The target was alpha-galactosidase from Streptomyces, in a sequence that may be only one domain of the protein.

Target sequence: MIKRAWSRAAALAGGTAAVLAMTAVTAAPAQAAYWGNWHILAYSDQCLDGSVSQGVRLNSCNGGSHQTWTKFGGYYGQIKHYQSGKCLDGSVSQGVRLKNCNGGSYQQWYPADNGDIVHYQSGKCLDGSVSQGVRLKDCNLGVYQGWW

Starting binder sequence: MEKVTRDQAVTIFMFSAIAFVDENFSEDDFTEEELAKIYRPFITLAKVVYEKHKDSTPEEFLKISKRILKKHFGTREDLLKLGNGEVDLEEYAN

Co-folded model of the target and the binder:
């Protein structure tokens, strides 16, 4: 169920794009990387948020450096965190967190056109809820796994 | 005025879609599974609408988004067709 907080007009802020190397892993069109916010479908007001001290979680969207990540599509790449310079890292045993960027399979993510963010090493999807945080789960096409 | 960026367009469309469903339907009209099936194609549609309307300003893109939503998704059955993959997103994005 989607939580709603729509009393304010949409922001008209411009974005800054950064170009990252693309690899043609699938048939989906590749989209060059840029800095932006990852929204989650389950909530109208929650964004992917990271800090070294508190890890990766959902938080109210604020447009700040802790919620600024590389965004791209159509290839496996690193999701880099603006504030820390670290990368989104996942493992089934240790969950989703920020780690120094190492280019390895635990830091390779595929943002699909349908909103999935697929983790290369595990084949699982990025999943987020306010009550249980951000983690890897079997892909289920649900609202807690729809990122945009 | 400047043209809408991809990120702005997807954001405008998705907020418009969420508001549209909230304004025209109740939580009792759909199960959680049905809502997930409806909202996931909206993410894809947002990108298709951007590709067709890149020359618009953010304000124009908002109007286009609302027009598309009102034109195509007026009933529960319309939304379920979207969720079941029974629509041509390229056609709907005009």
């Amino acid at each position: 169920m989607i939580k709603r907080a729509w009393s304010r007009a949409a922001a008209l802020a411009g974005g800054t794009a950064a170009v990252l190397a693309m690899t043609a892993v699938t048939a989906a069109p590749a989209q060059a990387a840029y800095w932006g916010n990852w929204h989650i479908l389950a909530y109208s007001d929650q964004c992917l948020d990271g800090s070294v001290s508190q890890g990766v979680r959902l938080n109210s969207c604020n447009g700040g450096s802790h919620q600024t990540w590389t965004k791209f599509g159509g290839y496996y790449g690193q999701i880099k965190h603006y504030q820390s310079g670290k990368c989104l890292d996942g493992s089934v045993s240790q969950g989703v967190r920020l780690k120094n960027c190492n280019g390895g399979s635990y830091q390779q993510w595929y943002p699909a056109d349908n909103g999935d963010i697929v983790h290369y090493q595990s084949g699982k999807c990025l999943d987020g809820s306010v009550s249980q945080g951000v983690r890897l789960k079997d892909c289920n096409l649900g609202v807690y796994q729809g990122w945009w | 005025m400047e043209k809408v960026t991809r990120d702005q367009a997807v954001t405008i469309f998705m907020f418009s879609a969420i508001a549209f469903v909230d304004e025209n339907f109740s939580e009792d009209d759909f199960t959680e599974e049905e809502l997930a099936k409806i909202y996931r194609p909206f993410i894809t549609l947002a990108k298709v609408v951007y590709e067709k309307h890149k020359d618009s300003t953010p304000e124009e893109f908002l109007k286009i988004s609302k027009r598309i939503l009102k034109k195509h998704f007026g009933t529960r059955e319309d939304l379920l067709k979207l969720g079941n993959g029974e629509v041509d997103l390229e056609e709907y994005a005009n």

Every structure and every binding effect described here was computed, and none was measured.

The first round made two mutations together in the starting design, Asp22 to Trp and Ile43 to Tyr. Assuming the binder acquired both, the complex was predicted to be far less stable, so the starting design remained the parent. Asp22, on the binder's first helix, had no steady contact with the target. Ile43, on the second helix, sat against the target's Leu41, Asn114, Gly115, Gly146 and Trp148. With the double mutant, the model could not settle on a trustworthy placement, so no new contacts can be read. The bulkier, more polar tyrosine may have suited Ile43's site poorly, but the tryptophan changed at the same time, and the two effects cannot be separated.

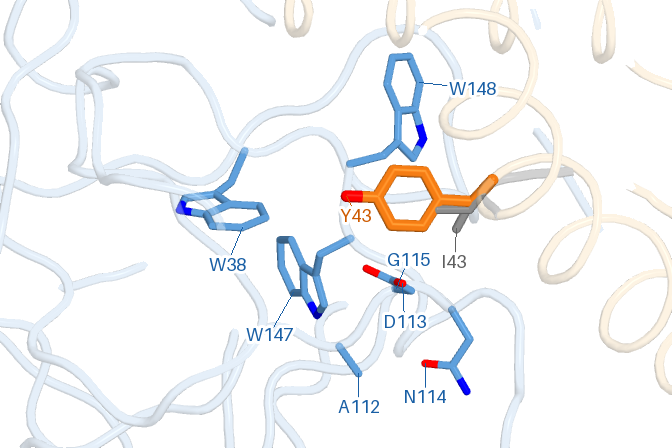
Ile43 to Tyr, with the old side chain in gray, the new one in orange and target residues including Asn114, Gly115 and Trp148 in blue, the variant being laid onto the earlier design's pose. In every panel, a dashed line is a polar contact in that particular model; the text follows the consensus of the predictions, so the two can differ.

The second round tried Arg40 to Thr on the second helix. Arg40 to Thr was predicted to be strongly unfavorable for binding, and the parent stayed as it was. In the parent, Arg40 did several jobs at once. It lay against the target's Leu41, Leu141 and Gly146, hydrogen-bonded to the backbone of Asn114 and Gly142, and formed a salt bridge with the target's Asp116. Threonine is short and uncharged, so it could not have replaced that salt bridge, which probably explains much of the loss. The variant's own placement was too uncertain to show what threonine did instead.

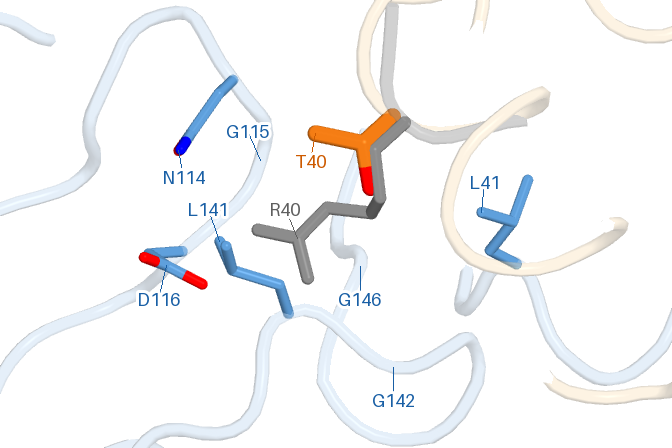
Arg40 to Thr, laid onto the earlier design's pose, with target residues including Leu41, Asn114, Asp116 and Leu141.

The third round paired Asp7 to Arg, on the first helix, with Ile43 to Val. Judged against the parent, the double variant's hold on the target was predicted to be much looser, and it was not carried forward. Asp7 had rested on the target's Tyr34 and formed a salt bridge with its Lys71. Arginine reached Tyr34, Gly36 and Asn37 and hydrogen-bonded to the backbone of Trp35 and Asn37, but its positive charge could not pair with Lys71. Val43 kept Leu41 and Trp148 while losing Asn114, Gly115 and Gly146. The binder also shifted, and Arg40 no longer touched Gly146. Lost charge pairing and a smaller side chain are both plausible causes, and this round cannot rank them.

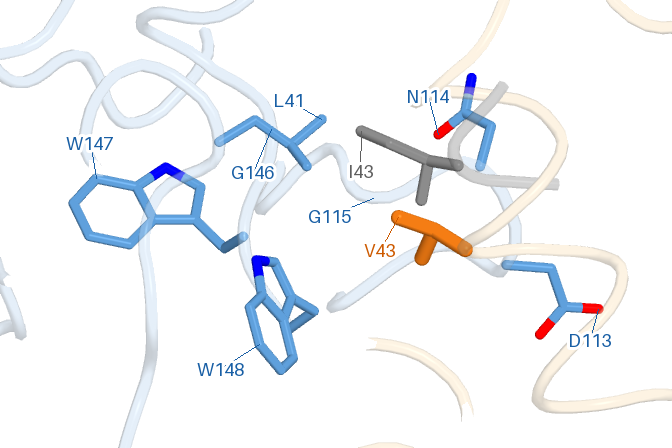
Ile43 to Val, with target residues including Leu41, Asn114, Gly115 and Trp148.

The fourth round changed Lys47, on the second helix, to Thr. Assuming the binder acquired Lys47 to Thr, the complex was predicted to be less stable, and the parent was kept. Lys47 had lain against the target's Asp113 and hydrogen-bonded to that residue's backbone. Threonine made only marginal contact there. The binder shifted as well: its Leu35 gained contact with the target's Met1, while Arg40 lost Gly146. The likeliest reason for the decline is that threonine was too short to keep lysine's contacts.

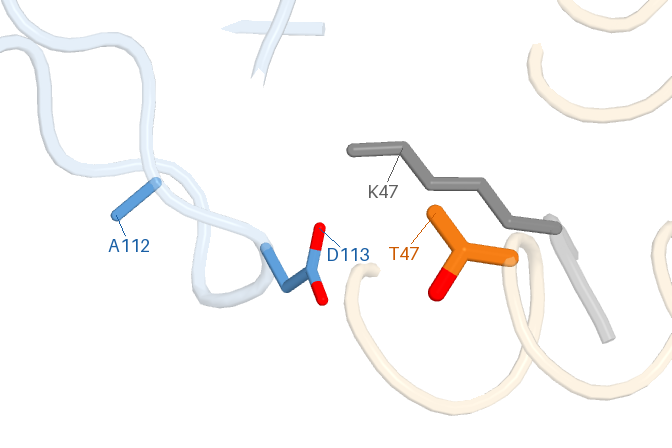
Lys47 to Thr, with the target's Ala112 and Asp113.

The fifth round combined Phe15 to Glu and Ala19 to Gly, both on the first helix. The pair was predicted to be favorable for binding, and the double mutant became the new parent. The contacts do not explain why. Phe15 had packed against the target's Trp148, whereas Glu15 hardly met it, and position 19 had no steady target contact before or after. The binder's pose shifted, but no other gain was seen that would account for the improvement. Since the two mutations arrived together, neither can be given the credit.

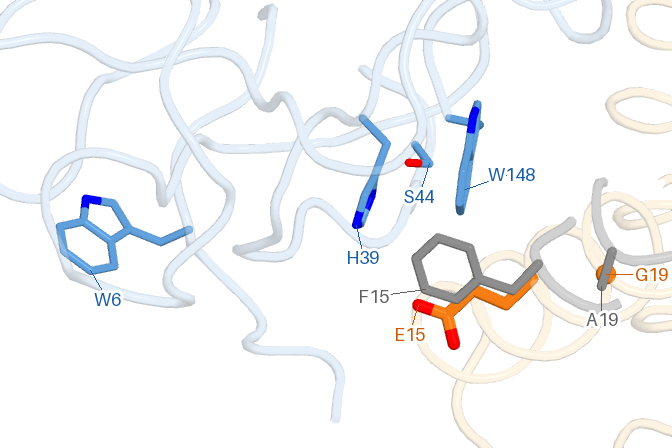
Phe15 to Glu and Ala19 to Gly, with the target's Trp6, His39, Ser44 and Trp148.

The sixth round, starting from this new parent, changed Ile43 to Leu. Judged against the parent, the Ile43 to Leu variant's hold on the target was predicted to be much looser, and the parent was retained. Ile43 had touched the target's Leu41, Asn114, Gly115, Gly146 and Trp148, but Leu43 kept only Trp148. As the pose moved, Tyr39 lost Leu41, Arg40 lost Gly146, and Lys47 lost a hydrogen bond to the backbone of Ala112. Leucine is as greasy as isoleucine and has the same number of atoms, so the difference probably lay in side-chain shape.

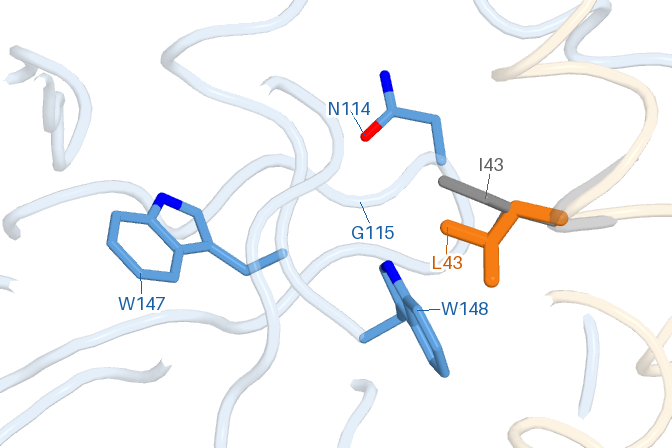
Ile43 to Leu, with the old binder laid onto the new pose and the target's Asn114, Gly115, Trp147 and Trp148.

The seventh round changed Thr5, in the loop before the first helix, to Val. Assuming the binder acquired Thr5 to Val, the complex was predicted to be less stable, so the parent did not change. Neither side chain had a steady contact with the target, and any effect must have been indirect. In the shifted pose, the binder's Glu32 gained contact with the target's Ile2, but Asp7 lost its salt bridge with Lys71. That lost charge pairing may have contributed, though the link to position 5 is unclear.

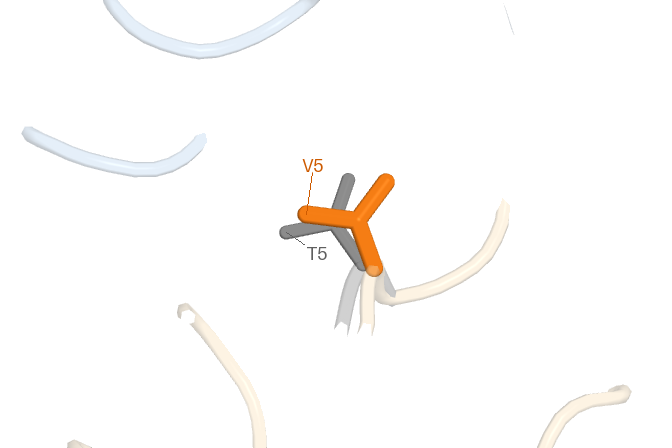
Thr5 to Val, with the old binder laid onto the new pose and no target residue close enough to be drawn.

The eighth round returned to Arg40, this time changing it to Ser. Arg40 to Ser was predicted to be strongly unfavorable for binding, and the parent stood. In this parent, Arg40 hydrogen-bonded to the backbone of the target's Asn114, Leu141 and Gln145, kept its salt bridge with Asp116, and lay against Leu41, Leu141 and Gly146. Serine is small and neutral, so it could supply neither the reach nor the charge. The model gave no reliable placement for the variant, which leaves its actual contacts unknown.

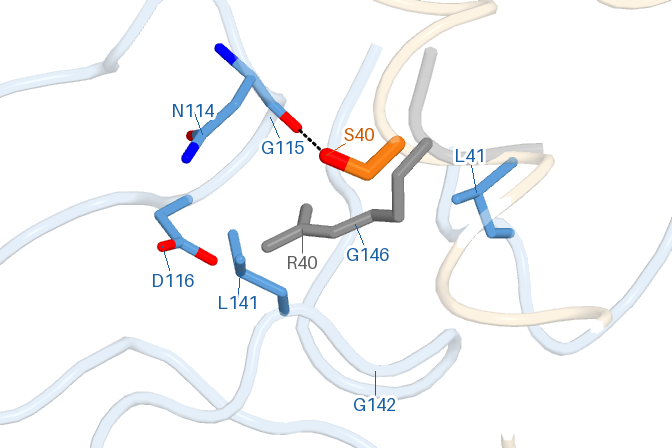
Arg40 to Ser, with target residues including Asn114, Asp116, Leu141 and Gly142.

The ninth round joined Ala36 to Ile with Arg40 to Asp, both on the second helix. Judged against the parent, the double variant's hold on the target was predicted to be much looser, and it was set aside. Ala36 had made only light contact with the target's Leu141, Gly142 and Val143, while Arg40 had the same rich set of contacts as in the previous round. Aspartate would have placed a negative charge where arginine had paired with the target's negative Asp116, a likely source of repulsion. The pose was again unreliable, and the larger isoleucine may also have played a part.

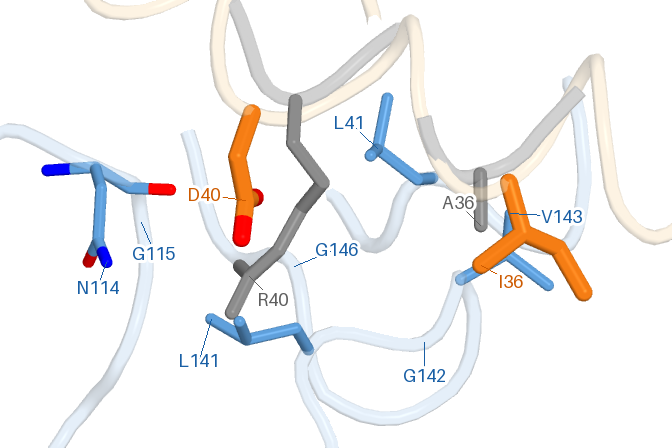
Arg40 to Asp and Ala36 to Ile, laid onto the earlier design's pose, with target residues including Asn114, Leu141, Gly142 and Val143.

The tenth round changed Met14, on the first helix, to Gln. Assuming the binder acquired Met14 to Gln, the complex was predicted to be far less stable, and the parent was kept. Both side chains lay against the target's Trp148, so the contact itself survived. The shifted pose even gained a hydrogen bond between the binder's Arg6 and the target's Gln31. A reasonable inference is that the polar glutamine was a poorer partner than methionine for the broad, largely greasy face of tryptophan.

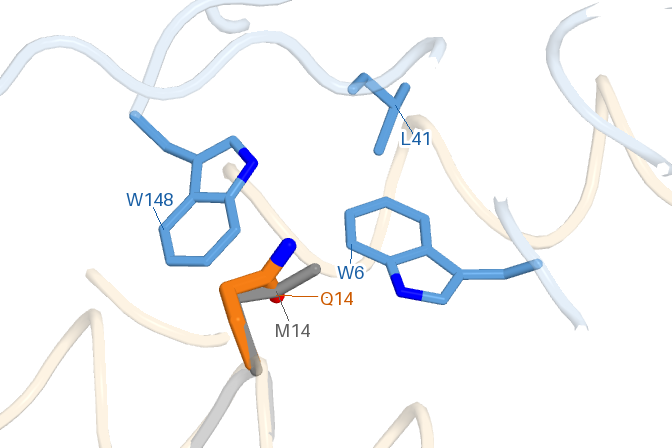
Met14 to Gln, with the old binder laid onto the new pose and the target's Trp6, Leu41 and Trp148.

The eleventh round changed Lys47 to Phe. Lys47 to Phe was predicted to be unfavorable for binding, and the parent remained in place. Lysine had hydrogen-bonded to the backbone of the target's Ala112 and Asp113 while resting on Asp113. Phenylalanine still rested on Asp113, but its side chain cannot form such hydrogen bonds. Their loss, along with the loss of a positive charge beside an acidic residue, probably outweighed the added bulk.

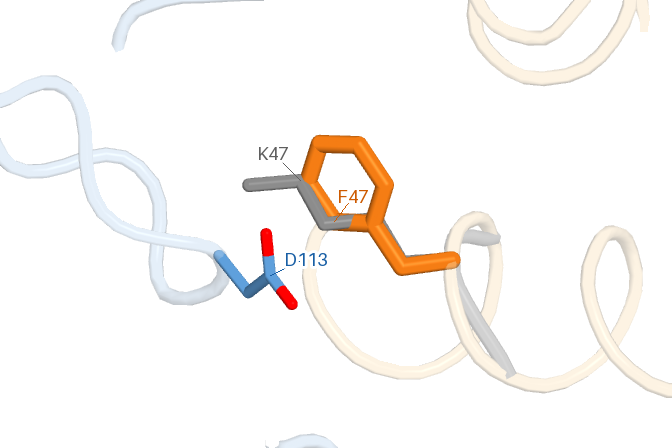
Lys47 to Phe, with the old binder laid onto the new pose and the target's Asp113.

The twelfth round combined Asp7 to Phe with Ile43 to Pro. Judged against the parent, this double variant's hold on the target was predicted to be much looser, and it went no further. Phe7 touched the target's Gly36 but gave up Tyr34 and the salt bridge with Lys71. Pro43 kept Leu41 and Trp148 but lost Asn114, Gly115 and Gly146. Elsewhere, Arg6 gained a salt bridge with Asp113 and Ala36 gained contact with Val143, while Arg40 lost Gly146. Proline fits poorly inside a helix, which may have added to the damage, but the round does not isolate either mutation.

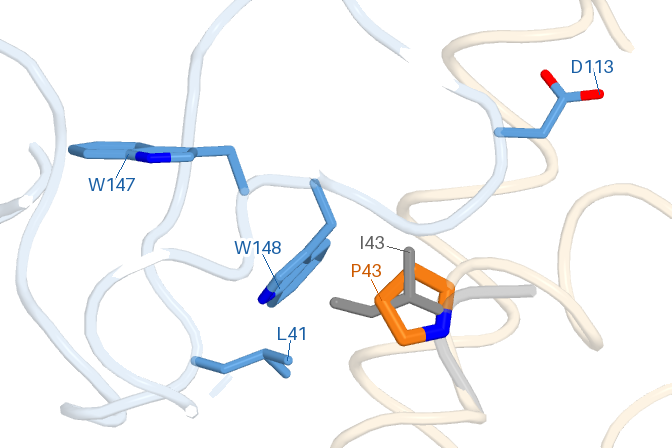
Ile43 to Pro, with the old binder laid onto the new pose and the target's Leu41, Asp113, Trp147 and Trp148.

The thirteenth round changed Thr5 to Ser. Assuming the binder acquired Thr5 to Ser, the complex was predicted to be about as stable as before, so the parent was not replaced. Neither residue had a steady target contact, although the pose shifted a little. Serine keeps threonine's hydroxyl group, and so small a change in a residue away from the interface plausibly had little effect.

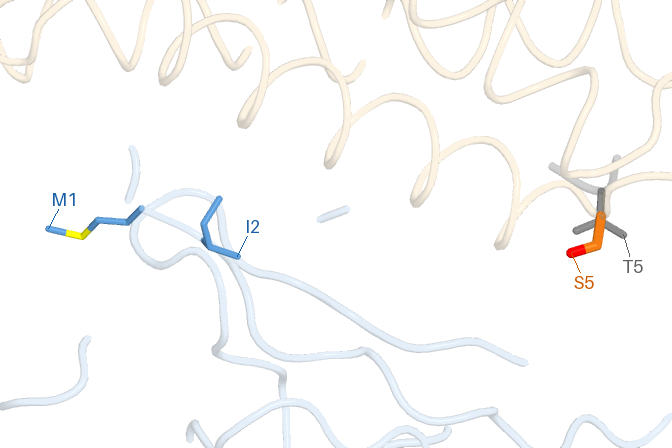
Thr5 to Ser, with the target's Met1 and Ile2.

The fourteenth round changed Thr44, on the second helix, to Ile. Thr44 to Ile was predicted to be favorable for binding, and this variant became the parent. Threonine had only grazed the target's Asp113 and Asn114, whereas isoleucine packed firmly against both. The new pose also brought the binder's Asp22 and Glu27 against Met1. There were costs: Arg40 no longer packed on Leu41 or Gly146, and Ile43 lost Gly146. The larger side chain's fuller contact is the simplest explanation for the net gain.

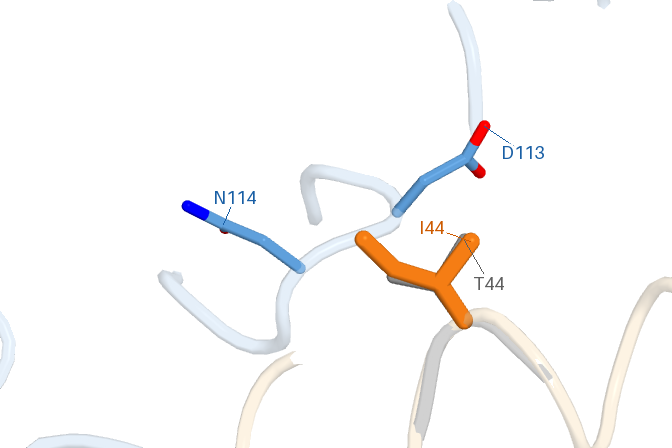
Thr44 to Ile, with the old binder laid onto the new pose and the target's Asp113 and Asn114.

The fifteenth round changed Pro41, on the second helix, to Arg. Judged against the parent, the Pro41 to Arg variant's hold on the target was predicted to be firmer, and it became the parent in turn. Neither proline nor arginine had a steady contact with the target, and the recorded changes were losses: Glu27 left Met1, and Ile43 left Gly115. The interface therefore does not explain the gain. Arginine suits a helix better than proline does, so a steadier helix is possible, but that remains a guess.

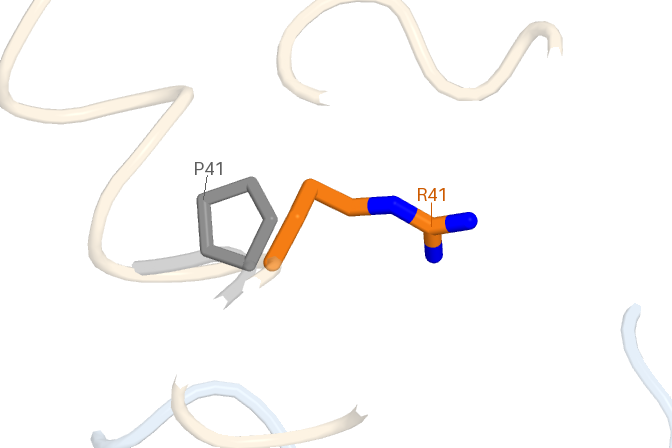
Pro41 to Arg, with no target residue close enough to be drawn.

The sixteenth round changed Arg40 to Asn. Assuming the binder acquired Arg40 to Asn, the complex was predicted to be far less stable, and the parent was kept. Arg40 had by now hydrogen-bonded to the backbone of the target's Asn114, Leu141, Gly142 and Gln145, besides pairing with Asp116 and packing on Leu141. Asparagine held only the hydrogen bond to Leu141's backbone. Ile43 regained Gly115, but that did not make up the difference. Asparagine is polar yet shorter and uncharged, which fits the loss.

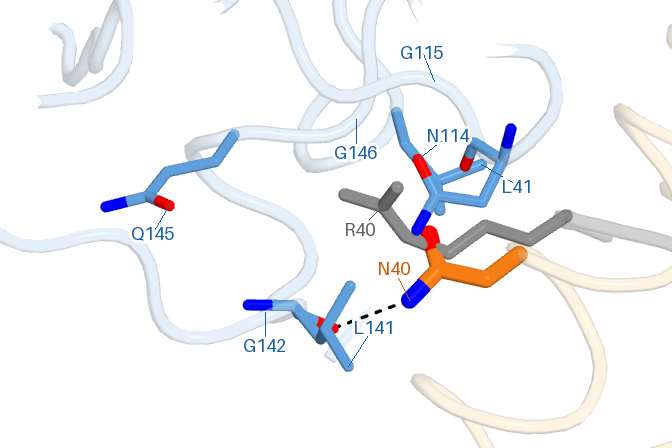
Arg40 to Asn, with target residues including Asn114, Leu141, Gly142 and Gln145.

The seventeenth round changed Asp7 to Asn. Asp7 to Asn was predicted to be unfavorable for binding, and the parent stayed. Aspartate had packed on the target's Tyr34 and Gly36, hydrogen-bonded to the backbone of Asn37, and paired with Lys71. Asparagine kept only Tyr34. In the shifted pose, Arg6 lost Gln31 and Tyr34, while Lys47 gained a salt bridge with Asp113. The two residues are nearly the same size, so the missing negative charge is the likeliest cause.

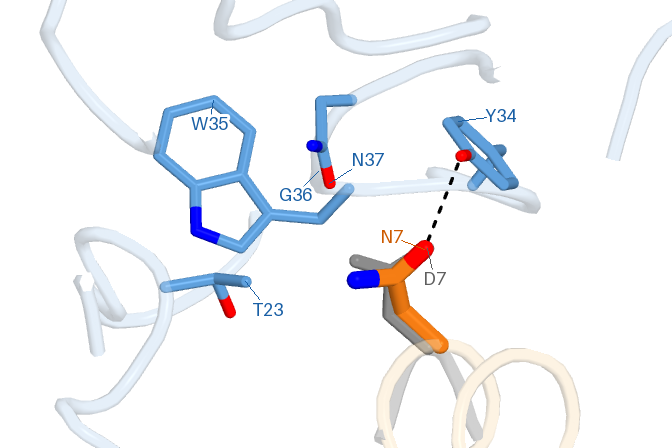
Asp7 to Asn, with the old binder laid onto the new pose and the target's Thr23, Tyr34, Trp35, Gly36 and Asn37.

The best design overall was therefore the parent left by the fifteenth round, carrying Phe15 to Glu, Ala19 to Gly, Thr44 to Ile and Pro41 to Arg. It was predicted to bind far better than the starting design.

Final binder sequence: MEKVTRDQAVTIFMESAIGFVDENFSEDDFTEEELAKIYRRFIILAKVVYEKHKDSTPEEFLKISKRILKKHFGTREDLLKLGNGEVDLEEYAN

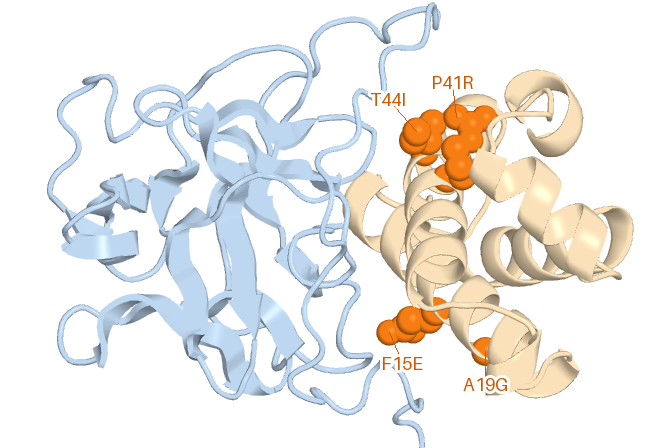
The whole final complex, with the target in pale blue, the binder in pale orange and the side chains that differ from the start as orange spheres.

Taken together, the predictions favored a binder that met this target with two helices, each doing a different kind of work. On the second helix, position 40 called for a long, positively charged side chain that could pair with the target's Asp116 and reach the backbone around Asn114 and Leu141 to Gln145. Threonine, serine and asparagine each failed badly there, as did aspartate alongside a second mutation. Position 43 favored isoleucine, against Leu41, Asn114 and Trp148. Leucine alone was much worse, and valine, tyrosine and proline also fared badly, though always with a partner mutation. Position 44 gained from a greasy side chain against Asp113 and Asn114, and position 47 favored lysine over threonine or phenylalanine.

On the first helix, position 7 favored a negative charge facing the target's Lys71. Asparagine weakened the prediction by itself, while arginine and phenylalanine were tested only in pairs. Position 14 favored greasy methionine over polar glutamine against Trp148. The binder's Val10 and Thr11 also met that tryptophan, and Leu35 and Tyr39 met Trp6, but none of these four was varied.

Some lessons remain open. Glutamate at 15 and glycine at 19 helped only as a pair, and arginine at 41 helped without touching the target. At position 5, serine was tolerated but valine was not, though neither made steady contact. The predictions thus advise against shortening or neutralizing Arg40, reshaping Ile43, or removing the charge of Asp7, and they warn that residues away from the interface can still matter.